Engineer: What is the target?

Analyst: A tetratricopeptide repeat protein from Shewanella, possibly just one domain of it. The site is a surface of helices and their connecting loops, with both charged and nonpolar side chains.

Engineer: Here is the target sequence: KAAITLLEKQRLLKPTSQVININLANTYIENNQASKAIPILEDMIFLDRQNQLPLLLLSDAYRKSGNKAMEHYVKAESMALAADYDGAIDQLNFAYRLSESDPLQLARIEARIRQFKQSKRAIEQL

The starting binder is a nanobody: QVQLVESGGGSVQPGGSLRLSCVVSGYTVSSLDTGWFRQVPGKGLEWVSGIEKVFRRTYYADSVKGRFTISQDNAKNTVYLQMNSLKPEDTAMYYCAAPPPGLPDEYKKVYWGKGTQVTVSS

This is the structural model for those sequences.
């Protein structure tokens, strides 16, 4: 708790520091405050969409906060960065089945599965 | 609590353009998945477009792809839907929608605005 207060103060001074943001996010997750890690990790991903570390932590944060649909959605994106499109599609199918009451999420998962299938075909044509 | 207020609807001739606005209150717009749905009287709700928050990717229904553009302005906390090359079949009540961030799966619900009417007729 004292570590959280210090890291929050440090983040106010250096809001884009990867070291500070990762440490704060990890500390929130370990302190049963995973929901507070989510916006930090999403900001990091927005600034650098190729960075796998905040994606892995974001998936864990969603799992621990009880949002399993988003856990699998984010994991799919991490696998796609490694060109594992089959694994990514499997994860999106899990997220889809968990998203019955969220028509926005259903629509974007369907679109994203189609995009991953296209990406897989593009690689197979090399 | 998220509040969504749409505006920008109106009547336009085929081939015309409109820009819908959705002002978001209660959360920063960049922290939300957001999207547009529409409803023609007597028919079900149809998804039109969306922005997902993690990668800020935009998605479109096939019926509007290439004609509509979704965007957001973080300074104004507003989501836009630019509608070009409008057709009579685009006539509908348009709704802005967003789920609240960070809720467990069992508590999910989507917040809706009250809607703004778009009418495309010659």
């Amino acid at each position: 708790k004292a570590a959280i207060t210090l890291l929050e103060k440090q983040r106010l001074l250096k809001p884009t520091s990867q070291v500070i943001n990762i440490n704060l996010a990890n500390t929130y997750i370990e302190n049963n405050q995973a929901s507070k890690a989510i916006p930090i990790l999403e900001d990091m991903i927005f600034l650098d969409r190729q960075n796998q570390l905040p994606l892995l932590l974001l998936s864990d944060a969603y799992r621990k906060s009880g949002n399993k649909a988003m856990e699998h959605y984010v994991k799919a994106e991490s696998m796609a960065l490694a060109a594992d499109y089959d694994g990514a599609i499997d994860q999106l199918n899990f997220a889809y089945r968990l998203s019955e009451s969220d028509p926005l999420q259903l629509a974007r998962i369907e679109a994203r599965i189609r995009q991953f299938k296209q990406s897989k075909r593009a690689i197979e044509q090399l | 609590q998220v509040q969504l207020v749409e505006s920008g609807g109106g009547s336009v001739q085929p081939g015309g353009s409109l820009r819908l606005s959705c002002v978001v209150s209660g959360y920063t717009v960049s922290s939300l998945d957001t999207g547009w749905f529409r409803q023609v009287p007597g028919k079900g709700l149809e998804w039109v477009s969306g922005i997902e928050k993690v990668f800020r990717r935009t998605y479109y229904a096939d019926s509007v792809k290439g004609r509509f553009t979704i965007s957001q302005d973080n300074a104004k906390n507003t989501v836009y839907l630019q509608m070009n090359s409008l057709k009579p079949e685009d006539t509908a009540m348009y709704y802005c929608a967003a789920p609240p961030p960070g809720l467990p799966d069992e508590y999910k619900k989507v917040y809706w605005g009250k809607g703004t009417q778009v009418t495309v007729s010659s």

Analyst: Numbering runs sequentially along each chain, with no antibody scheme. All structures and binding changes here are computed, and none is confirmed by measurement.

Engineer: Imagine a variant that differs from the start only by L103P, in CDR3. How does its affinity compare?

Analyst: It is predicted to be lower. Binder L103 only grazes target N67, and proline makes no lasting contact, although binder P104 now rests on N67. So little contact is lost that the cost may come from proline constraining the loop. The start remains the running best.

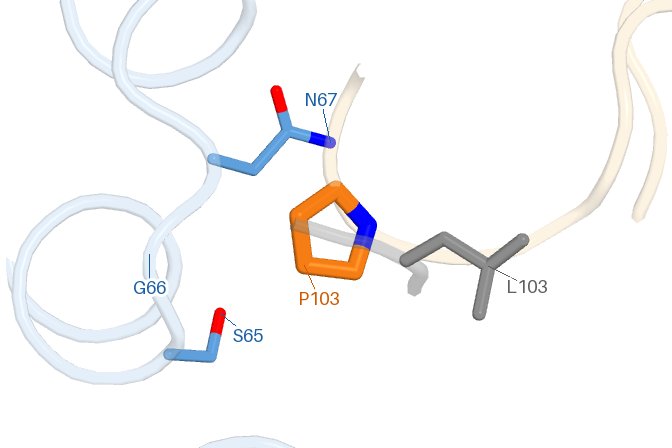
L103P beside target S65, G66 and N67, with the old side chain gray, the new one orange and target residues blue. Throughout, dashed lines are the polar contacts of just the one model drawn; the text follows the consensus of the predictions, so the two can differ.

Engineer: Does G102D, also in CDR3, undermine what the running best does well?

Analyst: No, it is predicted to build on it. Glycine has no stable contact, whereas aspartate lies against target I38, and binder K108 gains a salt bridge to the target's own D102. A side chain here may both add contact and steady the loop. This variant becomes the running best.

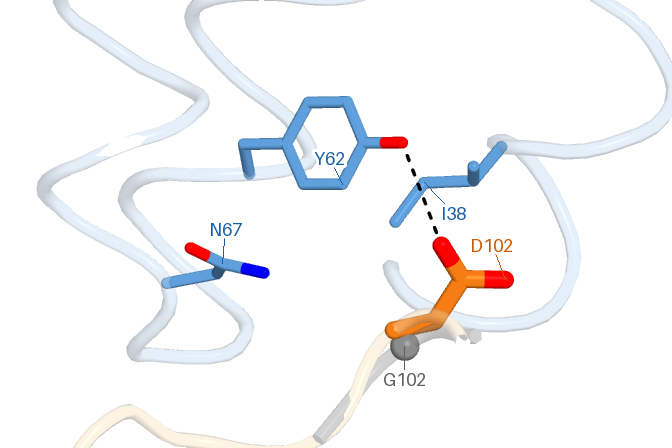
G102D with target I38, Y62 and N67.

Engineer: Does V110F, late in CDR3, leave affinity intact?

Analyst: No, predicted affinity drops. Valine touches target D102, and phenylalanine extends to target P103 and L104 too. But three packing contacts disappear: binder K53 on target E42, binder P104 on target G66, and binder W112 on target P103. The ring may be displacing other parts of the interface in this design. We keep the running best.

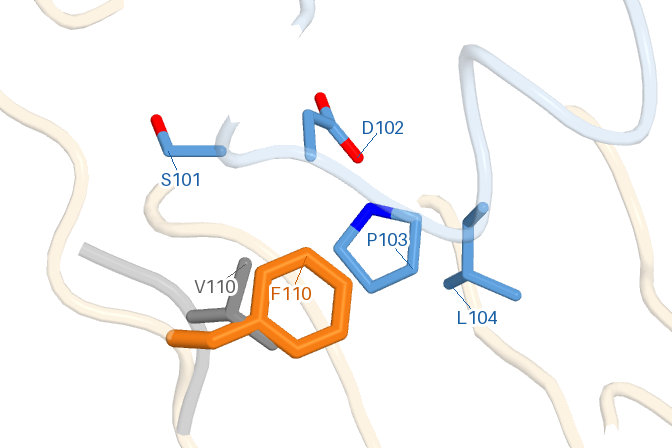
V110F with target S101, D102, P103 and L104.

Engineer: Do R57Y and Y59V together, in CDR2, strengthen binding?

Analyst: No, predicted binding gets far weaker. Binder R57 forms a salt bridge with target E77, despite lying near the positive target R112. Tyrosine hydrogen-bonds to both but carries no charge. Valine at 59 keeps the packing on target R108 and A111, while binder E52 loses its hydrogen bond to target Y73. The lost charge may matter, but the two substitutions can't be separated. Neither is kept.

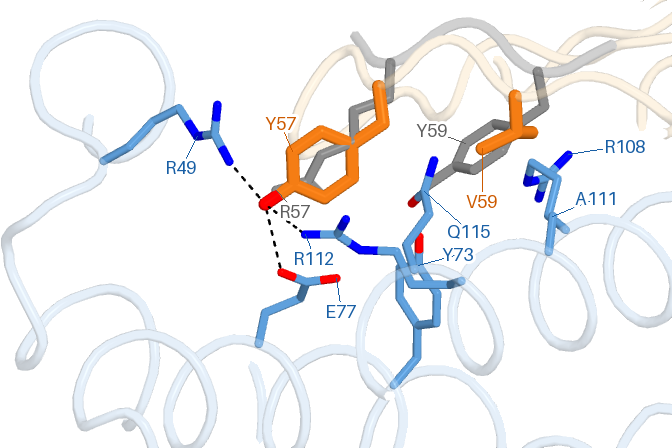
R57Y and Y59V with target Y73, E77, R108, A111 and R112.

Engineer: Good or bad for binding: P99S, near the start of CDR3?

Analyst: Good, by prediction. Proline sits against target D102, while serine only brushes that residue and target L104. The gains lie elsewhere: binder V54 meets target M70, binder F55 meets target V74, and binder P101 makes a backbone hydrogen bond to target N67. Some contacts with target I45, Y62 and G66 go. Removing the rigid ring may let the binder settle differently. This is the new running best.

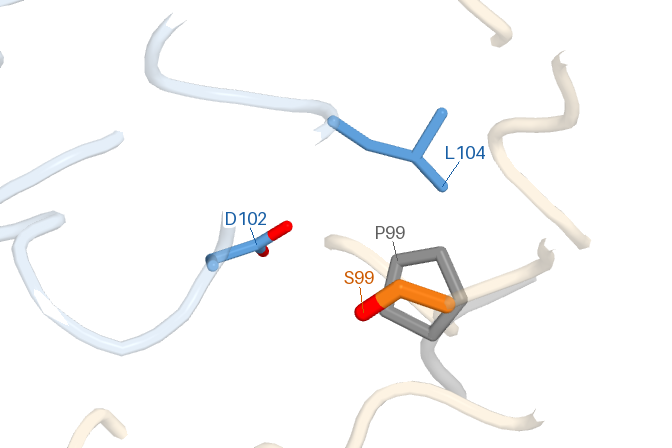
P99S with target D102 and L104.

Engineer: What do you predict for target engagement with Y59N in CDR2 plus V110F in CDR3?

Analyst: Probably stronger engagement. Binder Y59 hydrogen-bonds to target Y73 and lies across target R108, A111 and R112. Asparagine keeps only a faint touch on R108, and binder R57 takes over the bond to Y73. Binder F110 again covers target D102, P103 and L104. Since V110F alone was predicted to hurt before P99S, its effect may depend on its surroundings, or Y59N may supply the gain. Both go into the running best.

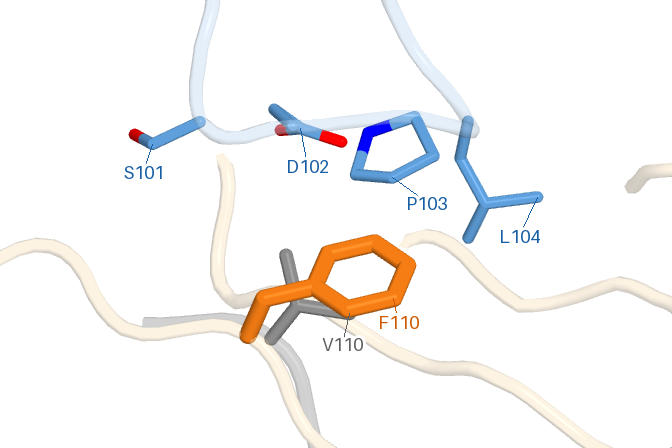
V110F with target S101, D102, P103 and L104.

Engineer: Imagine adding R57E in CDR2 and A97I at the base of CDR3. How does affinity compare?

Analyst: It is predicted to be far lower. Position 57 gives up target Y73 and E77, and the glutamate pairs with target R49 instead, while binder F55 loses its backbone hydrogen bond to R49. Isoleucine at 97 adds target P103 to alanine's contact with target L104, but binder F110 comes off L104. Charge reversal near E77 and crowding near L104 are both plausible causes. The running best stands.

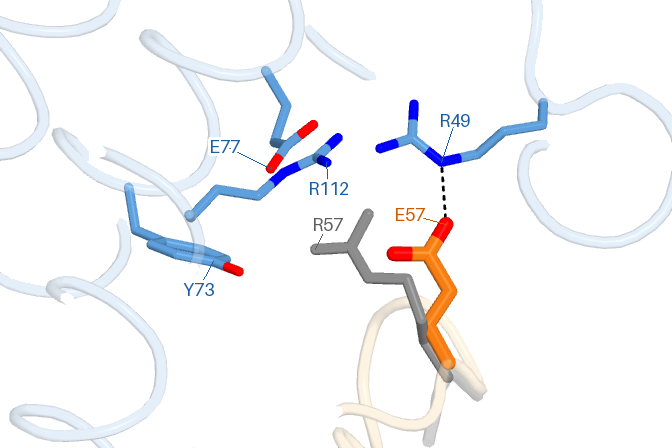
R57E with target R49, Y73, E77 and R112.

Engineer: Do P104V and F110G, both in CDR3, undermine the running best?

Analyst: Yes, severely, in the prediction. Binder P104 only skims target S65 and G66, and valine has no persistent contact. Glycine at 110 abandons target D102, P103 and L104, just grazing target S101. Uncovering that patch is a likely cost, though losing the proline could also loosen the loop. Both are dropped.

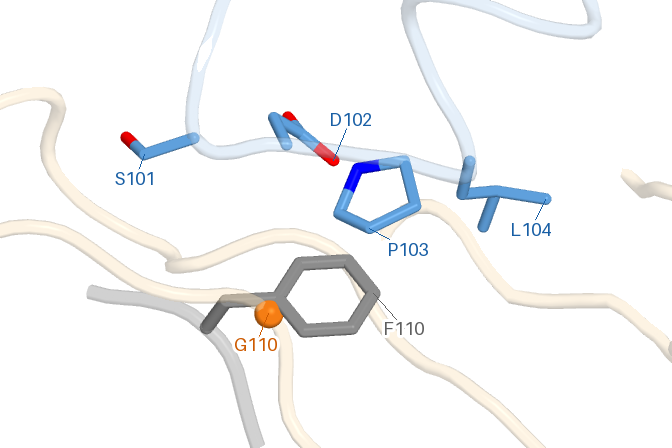
F110G with target S101, D102, P103 and L104.

Engineer: Does D102Y in the binder's CDR3 leave affinity intact?

Analyst: No, predicted affinity falls. By now the aspartate packs against target I38 and Y62 and hydrogen-bonds to Y62, although it sits near the negative target E42. Tyrosine keeps the packing and swaps that bond for one to E42, while binder K53 stops packing on E42. Removing a charge repulsion isn't enough, perhaps because the shorter side chain fits better. Aspartate stays.

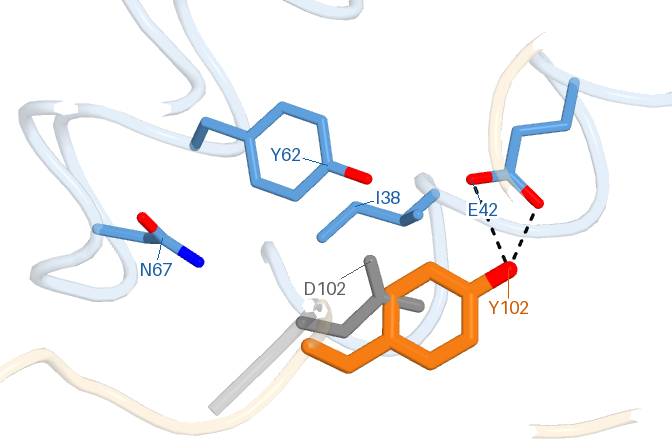
Binder D102Y with target I38, E42, Y62 and N67.

Engineer: Does D105N, in CDR3, strengthen binding?

Analyst: No, predicted binding stays about the same. Binder D105 rests on target N67 and hydrogen-bonds to the backbone of target G66 and K68. Asparagine bonds to the backbone of target L98 instead. Binder K108 trades a hydrogen bond to N67 for a salt bridge with target D102, and binder P104 settles on G66, which may compensate. The running best is unchanged.

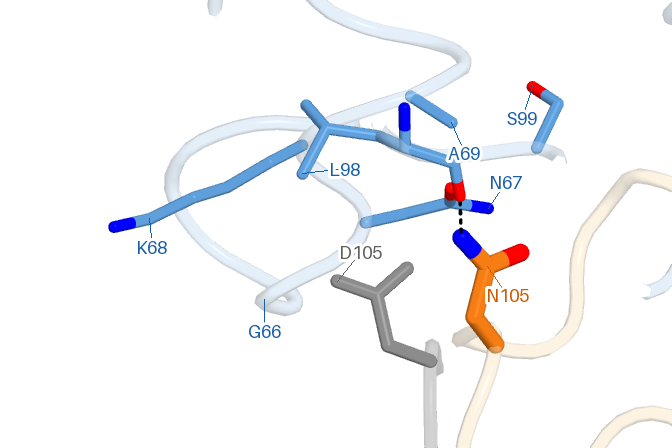
D105N with target G66, N67, K68 and L98.

Engineer: Good or bad for binding: D105S, at the same position?

Analyst: Neither, as modelled. Serine loses the same aspartate contacts and scarcely reaches target L98, while binder P104 and K108 shift as they do with asparagine. This suggests that the charge and hydrogen bonds of D105 are replaceable. With no gain, D105 stays.

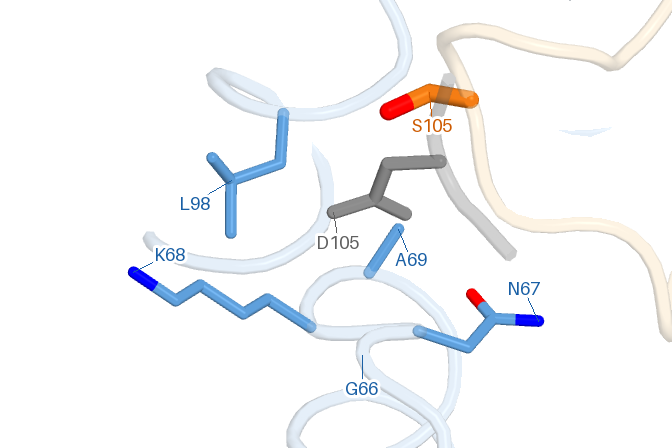
D105S with target G66, N67, K68 and L98.

Engineer: What is the consequence of P104Q with D105Y, side by side in CDR3?

Analyst: Probably weaker engagement. Glutamine keeps only a light touch on target S65, and tyrosine holds none of the aspartate's contacts. Binder K108 loses target N67, this time without gaining a salt bridge, and binder S99 loses a hydrogen bond to target D102. New contacts with target A111 and R114 apparently don't make up for it. Either the bulk at 105 or the missing proline could be responsible, and neither substitution is kept.

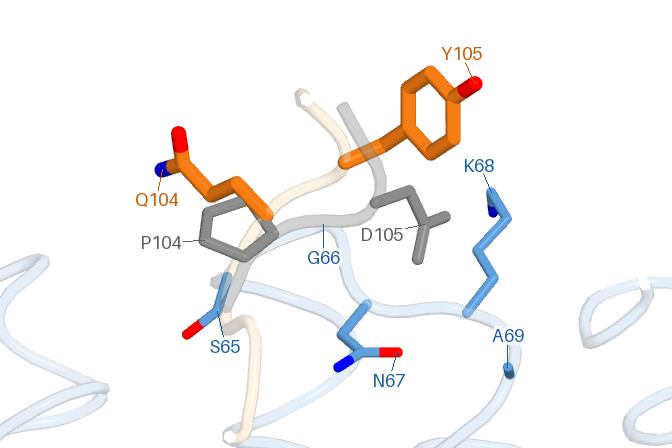
P104Q and D105Y with target S65, G66, N67 and K68.

Engineer: Imagine a variant with only R57K, in CDR2. How does its affinity compare?

Analyst: It is predicted to be comparable. Lysine loses arginine's hydrogen bond to target Y73 and salt bridge to target E77, and remains near target R112. Those particular bonds therefore seem dispensable. Lysine is still positive, so general attraction to E77 may be enough. The running best keeps arginine.

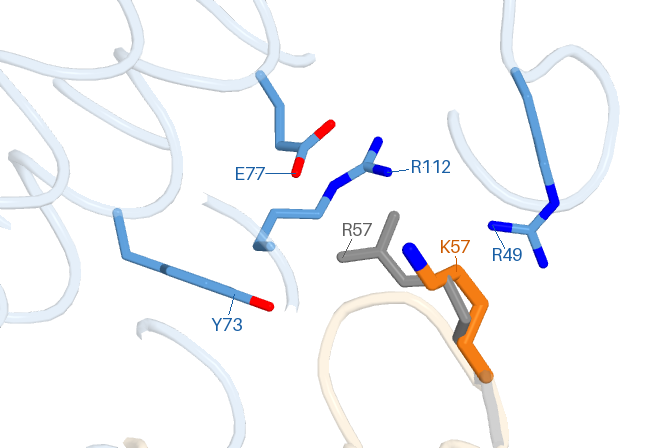
R57K with target R49, Y73, E77 and R112.

Engineer: Do R57Y in CDR2 and P101L in CDR3 undermine the running best?

Analyst: Yes, the predicted loss is large. Tyrosine leaves target Y73 and E77, lying against target R49 and R112 and hydrogen-bonding to R112. Leucine keeps the backbone bond to target N67 and adds contact with target M70. As in the earlier R57Y variant, binder E52 loses its bond to Y73. That casts suspicion on the tyrosine without isolating it. Both are discarded.

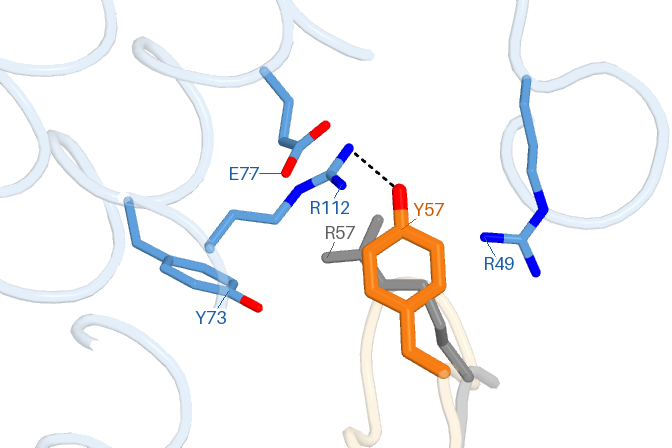
R57Y with target R49, Y73, E77 and R112.

Engineer: Do R56E in CDR2 and F110L in CDR3 leave affinity intact?

Analyst: No, it is predicted to drop. Position 56 stays on target F46, but its salt bridge switches from target D43 to target R49. Leucine at 110 holds target P103 and L104 but misses target D102. Binder A97 also loses target L104, and binder S99 its bond to target D102. The reversed charge or the thinner coverage could each contribute. The running best stays.

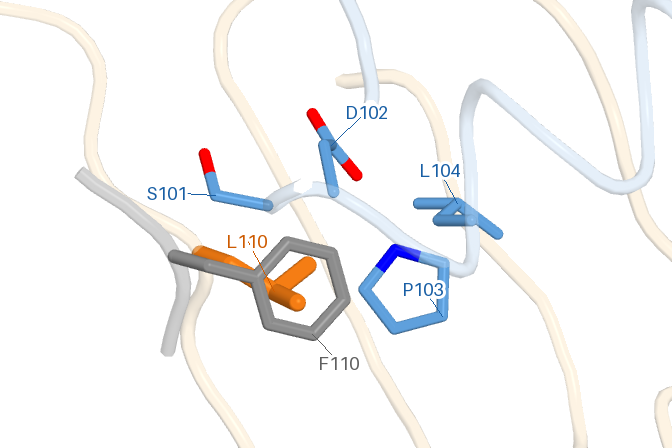
F110L with target S101, D102, P103 and L104.

Engineer: Does P101L alone, in CDR3, strengthen binding?

Analyst: No, predicted binding gets weaker. Leucine again keeps the backbone bond to target N67 and reaches target M70, but binder D102 loses its hydrogen bond to target Y62. Proline may hold the loop in a shape that positions its neighbour, so it stays. The loss is smaller than with R57Y included, suggesting that the tyrosine adds its own cost.

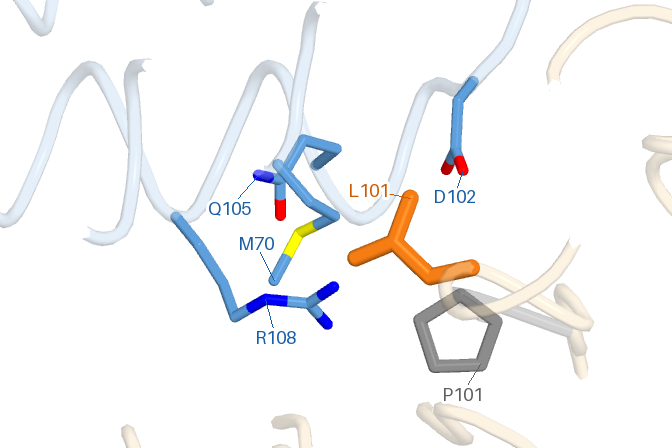
P101L with target M70, D102, Q105 and R108.

Engineer: What do you predict for target engagement with F55Q, in CDR2?

Analyst: Probably much weaker engagement. Binder F55 nestles among target I45, L55, Y73, V74 and E77, with a backbone hydrogen bond to target R49. The glutamine variant yields no reliable bound arrangement, so its contacts are unknown. A polar amide is presumably a poor replacement for a ring in this largely nonpolar pocket. F55 stays.

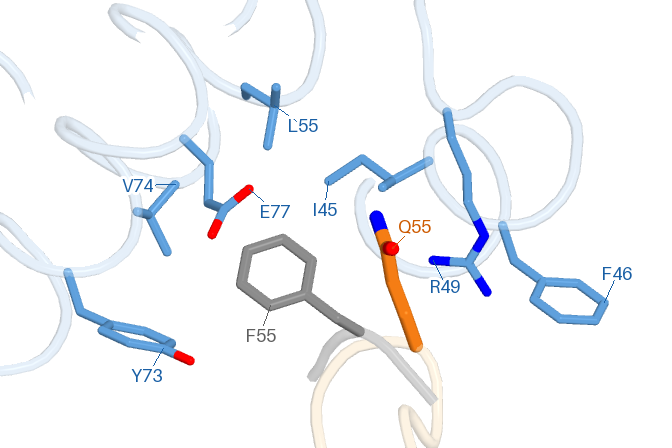
F55Q laid onto the earlier design's pose, with target I45, R49, L55, Y73, V74 and E77.

Engineer: Which design is best overall?

Analyst: The one carrying Y59N, P99S, G102D and V110F. Its modelled interface is confident, and it is predicted to bind far better than the start. Its sequence is: QVQLVESGGGSVQPGGSLRLSCVVSGYTVSSLDTGWFRQVPGKGLEWVSGIEKVFRRTNYADSVKGRFTISQDNAKNTVYLQMNSLKPEDTAMYYCAASPPDLPDEYKKFYWGKGTQVTVSS

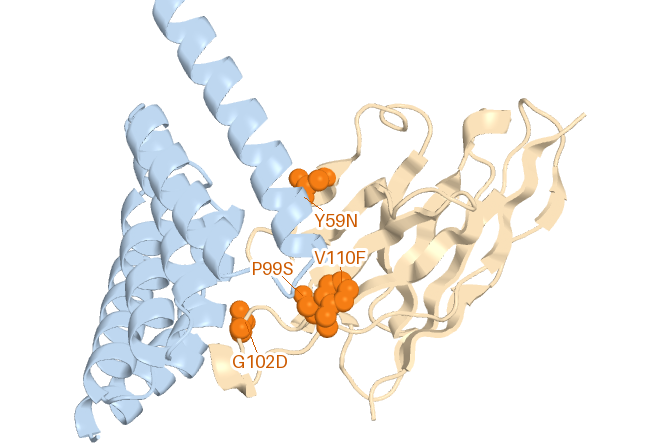
The whole final complex, with the target pale blue, the binder pale orange and side chains that differ from the start as orange spheres.

Engineer: What does this target want from a binder?

Analyst: In CDR2, the predictions favor phenylalanine at 55, filling the pocket around target I45, L55 and V74, and a positive side chain at 57, near target E77. The best design also pairs binder K53 and R56 with target E42 and D43, and binder D33 and E52 with target R108, though none of those four is varied alone.

Target P103 and L104 are covered by binder F37, A97, F110 and W112, with F110 favored only in the design that also has S99 and N59. In CDR3, the predictions favor serine over proline at 99, proline at 101, aspartate at 102 and leucine over proline at 103. Position 105 accepts aspartate, asparagine or serine.

They argue against glutamine at 55 and tyrosine at 102. Less certainly, since these changes come in pairs, they disfavor removing the positive charge at 56 or 57, enlarging 97, replacing proline at 104, putting tyrosine at 105 and shrinking 110.